The target is an HTH merR-type domain-containing protein.

Target sequence: MSLSEIKQLVSVAFQAGRMDAQFEMGLRSDRIRRKDAECYLASKGFEKQMIDKWVKNRLMKEYVGDSKNSPRYYSLKEINELVVSCQIKKMII

Starting binder sequence: ARDRRLRRYFYYQIYYYYYYFFKLVFIVYDYLEKRGKGGELKKIIIKLFALFFEKFEEILKKN

Here is the predicted structure of the unmutated complex.
Amino acid sequence: MSLSEIKQLVSVAFQAGRMDAQFEMGLRSDRIRRKDAECYLASKGFEKQMIDKWVKNRLMKEYVGDSKNSPRYYSLKEINELVVSCQIKKMII
Amino acid sequence: ARDRRLRRYFYYQIYYYYYYFFKLVFIVYDYLEKRGKGGELKKIIIKLFALFFEKFEEILKKN
């Protein structure tokens, strides 16, 4: 495992930590629409069907309002934890 | 008020930096332990901590 790979792992952890601190301060909304979740995952190198896979496997929740036609929301915090875990595993395998 | 909010933001940054760093360490430890690479495990863990504290000091210096 190279020094460059180890530096990249630390960078991933710091980026995730900064993002979660922004959620705690209210600088970013934690609940995002499906399209925004897909855009975020694409920026991290994940395919958009990963959301369905993670929800199906109970690794993250899909939040729905009370009404029949309520939009579906996803937690960026939950997505971020999954992304970080996957990125770390991908780099060490 | 601004100073207080900046201190709270800084506090949450430190907390979540440690949170995700130890998650990283745990995943690396678990993976390498299962593959029987204990010698490489120590070297990699030491480098992870060294790089983490280097980055952490950079952040403290700016604040």

Every structure and outcome below is a computed prediction, and none has been confirmed by experiment.

Round 1 puts R8V and Y9W on the binder: predicted binding is down from the starting design. In the binder's first helix, Arg8 lies against target Met25, and Tyr9 against target Ala21, Gln22, Met25 and Leu27. The variant has no reliable placement. Valine may be too short or tryptophan too bulky, and both are dropped.

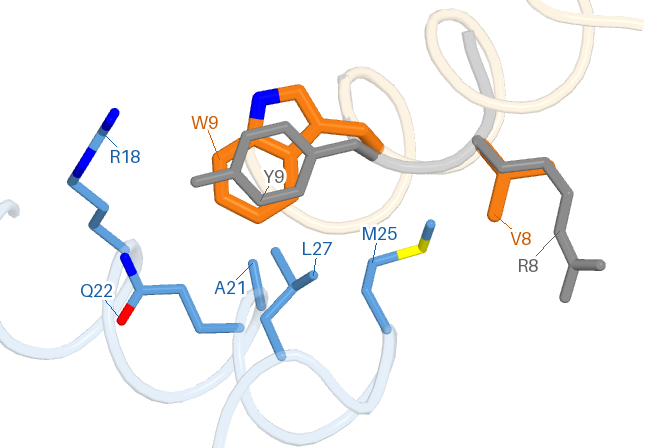
Y9W and R8V near target Ala21, Gln22, Met25 and Leu27, with old side chains gray, new ones orange and target residues blue. Each close-up shows one of several predicted models, with close polar atoms joined by dashes; the text counts only contacts that most of the models share.

If the binder is given R8F and Y17F in round 2, it is expected to bind about the same. Phe8 keeps the contact with target Met25, while the ring at 17 shifts from target Phe14, Gly17 and Arg18 to Val10, Ala13 and Phe14. This looks like an even trade, and neither mutation is kept.

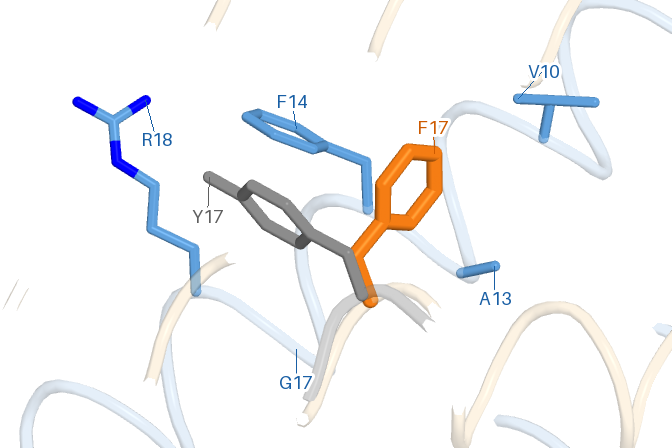
Y17F with target Val10, Ala13, Phe14, Gly17 and Arg18.

In round 3, the interface with Y20N, Y31L and F52Y is predicted to be worse. Binder Tyr20 covers target Ala13, Ala16, Gly17, Glu81 and Val84 and hydrogen-bonds to Asp20. Binder Tyr31 meets target Ile92 and Ile93, and Phe52, in the binder's second helix, meets target Phe14. The variant's position is uncertain, so the loss cannot be traced to one site.

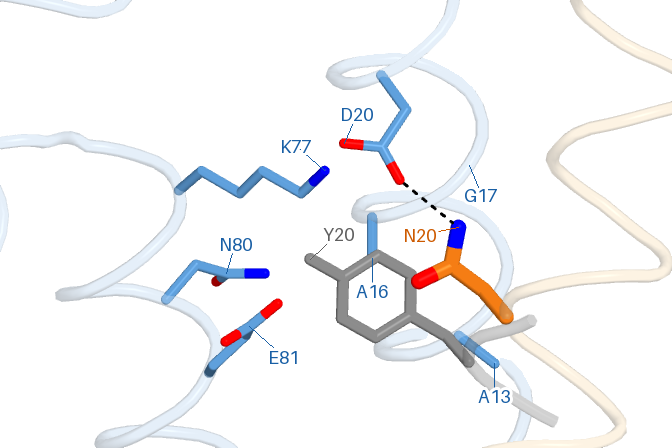
Y20N with target Ala13, Ala16, Gly17, Asp20 and Glu81.

For F21Y, I27L and K55A in round 4, the model expects binding to fall. Binder Phe21 only grazes target Ala13, Ile27 rests on target Ser85, Ile88 and Lys89, and Lys55 lies along target Phe14. Alanine would give up most of that lysine's reach, but no dependable complex emerges to confirm it.

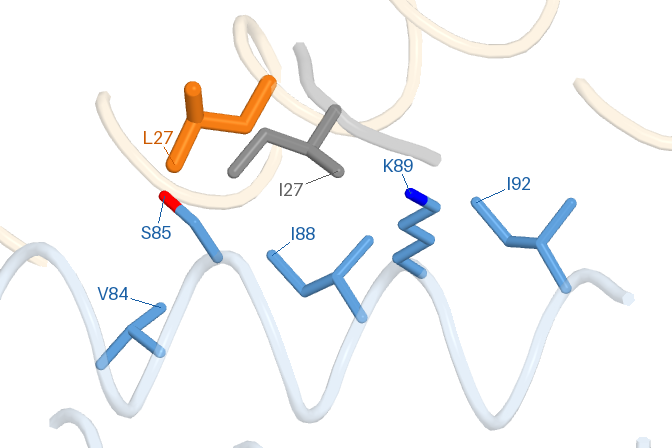
I27L with target Ser85, Ile88 and Lys89.

Round 5's Y17W and I59V variant is predicted to bind about as strongly as the starting design. Binder Trp17 stays on target Phe14 and Gly17, leaves Arg18 and hydrogen-bonds to the Phe14 backbone. The shorter Val59 loses its hold on target Phe14. Gain and loss may cancel, and the starting design stays.

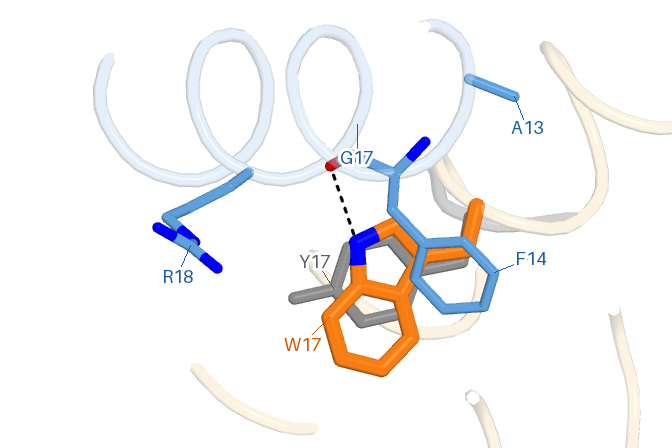
Y17W with target Phe14, Gly17 and Arg18.

When K23Y and F52L are modeled in round 6, the complex is greatly destabilized, with no trustworthy arrangement. Binder Lys23 forms a salt bridge with target Glu81 that neutral tyrosine cannot reproduce, and Leu52 removes an aromatic partner of target Phe14. Either loss could matter.

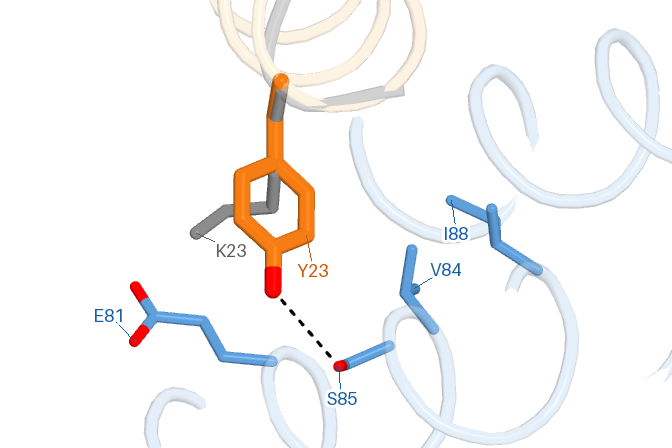
K23Y with target Glu81, Val84, Ser85 and Ile88.

Round 7 brings Y17M and L24R: predicted binding is down, and the binder has no clear placement. Methionine replaces the ring beside target Phe14. Binder Leu24 sits on target Leu9 and Ile88, so arginine would push a charge into a hydrophobic patch, which is a plausible cause.

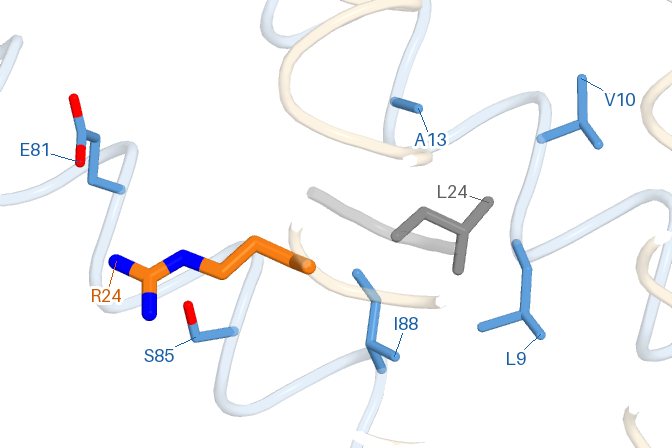
L24R, overlaid on the earlier design's pose, with target Leu9, Ala13 and Ile88.

Given Y9I and F52H in round 8, the binder is expected to bind far worse. Isoleucine lacks the broad ring that spans target Ala21, Gln22, Met25 and Leu27, and histidine offers target Phe14 a smaller, more polar partner. The modeled geometry is too uncertain to separate these effects.

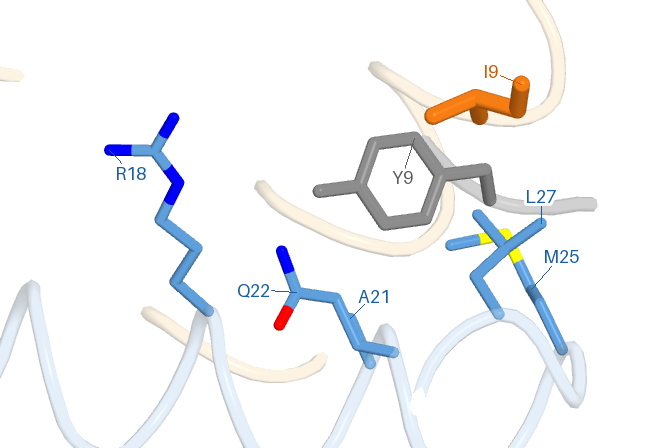
Y9I with target Ala21, Gln22, Met25 and Leu27.

In round 9, the interface with L24V and K43W is predicted to be better. Binder Val24 keeps target Leu9 and Ile88 with a smaller side chain. In the second helix, Trp43 reaches target Ile6, where lysine had no lasting contact, and binder Ile44 joins it. Extra hydrophobic cover may explain the gain, though neither mutation is tested alone. Both enter the best design so far.

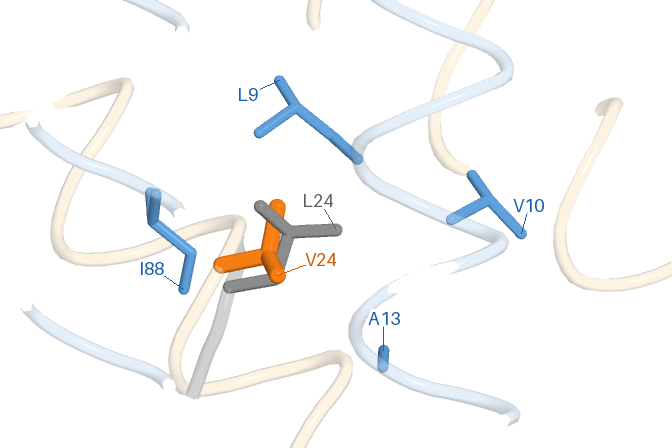
L24V with target Leu9, Val10, Ala13 and Ile88.

For Y9Q and I44M in round 10, the model expects binding to fall sharply and gives no credible complex. Glutamine removes the ring from target Ala21, Gln22 and Met25, while flexible methionine replaces a branched side chain on target Met1 and Ile6. Binder Tyr9 looks sensitive, but it has always changed alongside another residue.

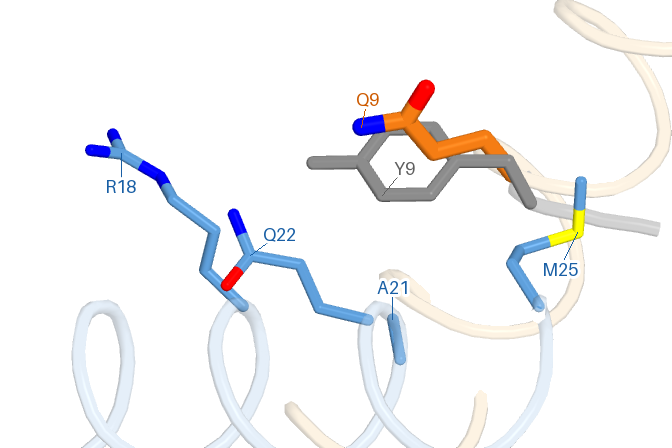
Y9Q with target Ala21, Gln22 and Met25.

Round 11's Y9F and Y20F variant is predicted to bind about as strongly as the best design so far. Both rings keep their packing partners, although binder Phe20 loses the hydrogen bond to target Asp20. The two hydroxyls appear dispensable here. Neither mutation is carried forward.

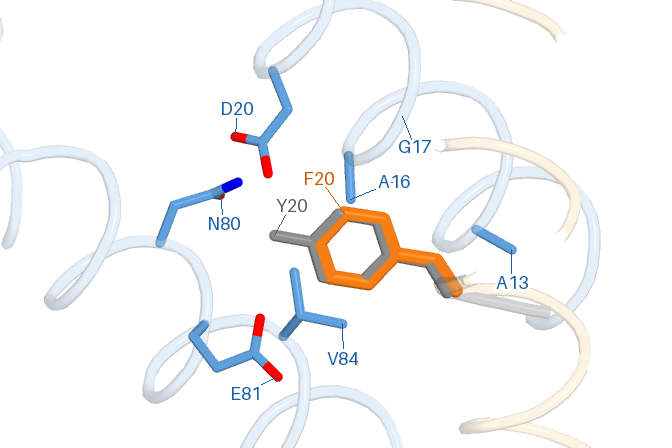
Y20F with target Ala13, Ala16, Gly17, Asp20, Glu81 and Val84.

When Y17F, Y20N and Y31L are modeled in round 12, the complex is greatly stabilized, and all three are kept. Binder Phe17 lies on target Phe14, Gly17 and Arg18, whereas Tyr17 had moved toward Val10 and Ala13 in round 9. Binder Asn20 gives up target Glu81 and Val84 but still hydrogen-bonds to Asp20, and may fit more easily against the small Ala13, Ala16 and Gly17. Binder Leu31 loses target Ile93 and a backbone hydrogen bond to Ile92, and packs against Lys89 and Ile92.

Y20N and Y31L also appear in round 3, so that loss may reflect F52Y or the absence of Phe17, Val24 and Trp43.

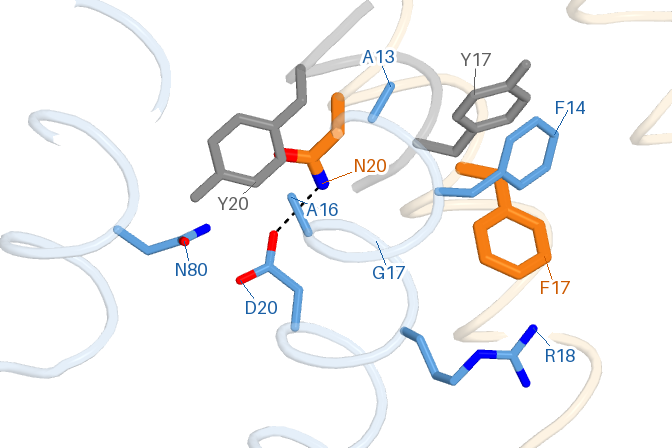
Y20N and Y17F with target Ala13, Phe14, Ala16, Gly17, Arg18 and Asp20.

Round 13 introduces V28Y and L51R: predicted binding is far below the best design so far. Binder Tyr28 extends from target Ile92 to Met1, Leu9 and Ile88 and hydrogen-bonds to Glu5. Arg51, however, abandons the leucine's contacts with target Ile6 and Lys7, perhaps repelled by that lysine. The added contacts do not rescue the pair.

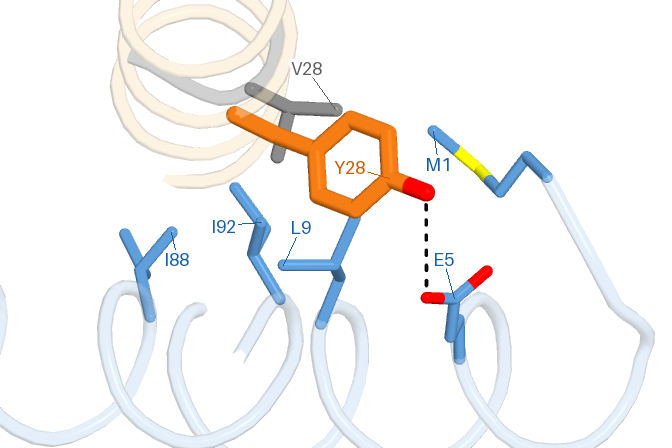
V28Y with target Met1, Glu5, Leu9, Ile88 and Ile92.

With L32F and K37L in round 14, the binder is predicted to bind worse. Binder Phe32 keeps target Ile92 and adds Met1, but Leu37 cannot make the lysine's hydrogen bond to the backbone of target Ile93. Losing that polar anchor may outweigh the new packing.

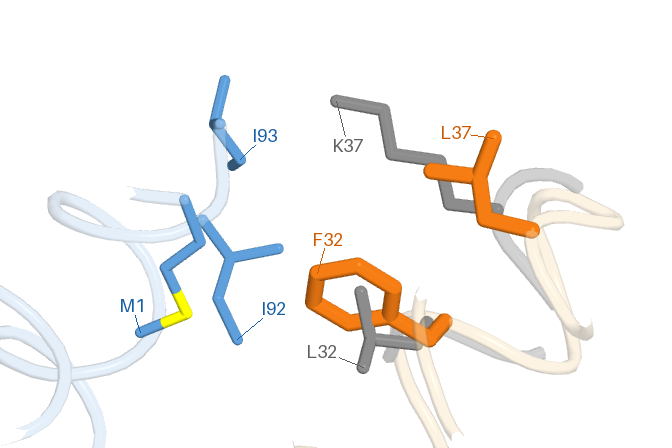
L32F and K37L with target Met1, Ile92 and Ile93.

In round 15, the interface with Y16V and R35Y is predicted to be far worse. Binder Val16 retains target Gly17 and Asp20 but no longer reaches Ala21 or hydrogen-bonds to Glu24. Tyr35 keeps only target Ile93, losing the arginine's packing and backbone hydrogen bond at Ile92. Binder Arg5 and Arg8 also leave target Met25, suggesting that this end of the helix loosens.

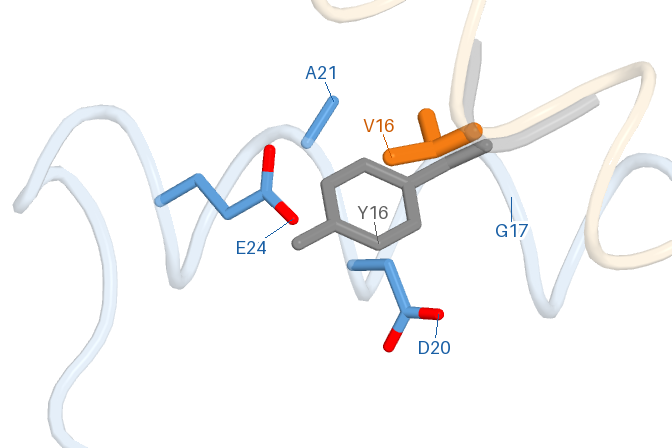
Y16V with target Gly17, Asp20, Ala21 and Glu24.

For F17A and F56K in round 16, the model expects binding to rise. Binder Ala17 touches only target Phe14, giving up Gly17 and Arg18, and Lys56 merely brushes the Phe14 that the old ring packed against. Binder Gln13 gains target Arg18, and binder Phe52 gains Val10. Relief of crowding is possible, though the contacts do not clearly explain the result. Both mutations are kept.

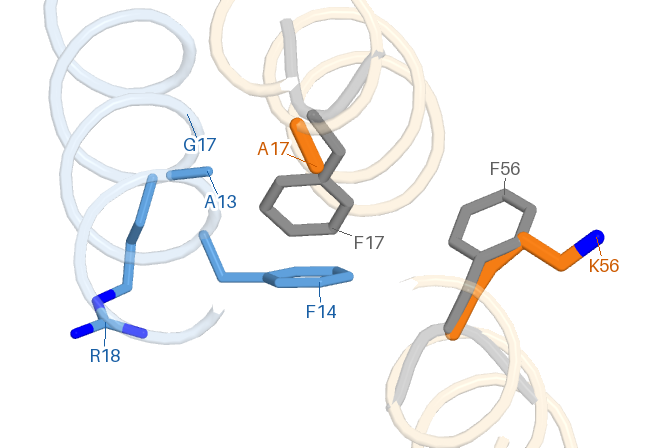
F17A and F56K with target Ala13, Phe14, Gly17 and Arg18.

Round 17's E40W and K47F variant is predicted to bind much less strongly. Binder Glu40 hardly reaches target Met1, while Lys47 lies against target Ile6. Two more rings near binder Trp43 could crowd this region or remove useful charges, but without a reliable complex that remains a guess.

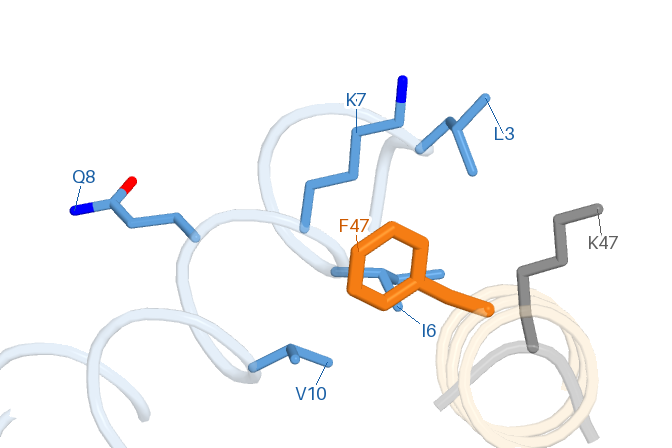
K47F, overlaid on the earlier design's pose, with target Leu3, Ile6, Lys7 and Val10.

When I27E and R35N are modeled in round 18, the complex is stabilized, and both are kept. Binder Glu27 retains target Ile88 and adds a hydrogen bond to Ser85, whose hydroxyl suits a carboxylate. Asn35 loses the arginine's hydrogen bonds to the backbone of target Lys89 and Ile92, but binder Lys37 now bonds to the Ile92 backbone and may compensate.

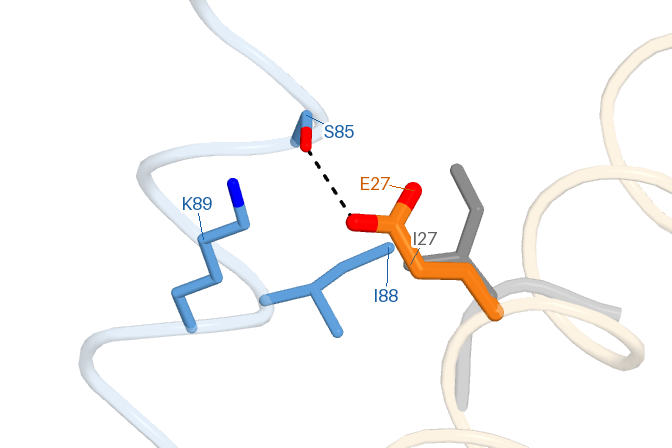
I27E with target Ser85, Ile88 and Lys89.

This design is the best overall and is predicted to bind far better than the start, with a confidently modeled interface. It carries Y17A, Y20N, L24V, I27E, Y31L, R35N, K43W and F56K.

Final binder sequence: ARDRRLRRYFYYQIYYAYYNFFKVVFEVYDLLEKNGKGGELKWIIIKLFALFFEKKEEILKKN

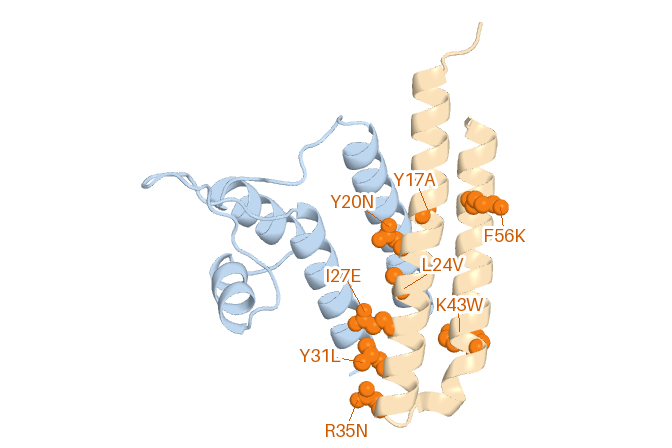
The final complex, with the target pale blue, the binder pale orange and side chains that differ from the start as orange spheres.

The predictions favor a binder that covers the target's hydrophobic patches without crowding them, though mutations come in groups and each position's role is inferred. In the first helix, they favor a tyrosine or phenylalanine at 9, and retain Tyr12 and Tyr16, along target Ala21 to Met25. Small residues suit the middle: Ala17 beside target Phe14, and Asn20 bonding to target Asp20. Modest aliphatic residues at 24, 28, 31 and 32 cover target Leu9, Ile88 and Ile92. In the second helix, Trp43, Ile44 and Leu48 cover target Ile6, while Phe52, Lys55 and Ile59 meet target Phe14.

The favored polar links join binder Lys23 to target Glu81, binder Glu27 to target Ser85, and binder Lys37 to the backbone at the target's C-terminal end. The predictions disfavor variants that put arginine at binder position 24 or 51, replace Phe52, remove the ring at 9 or 16, lose the lysine at 23 or 37, or add bulky rings at 40 and 47 together.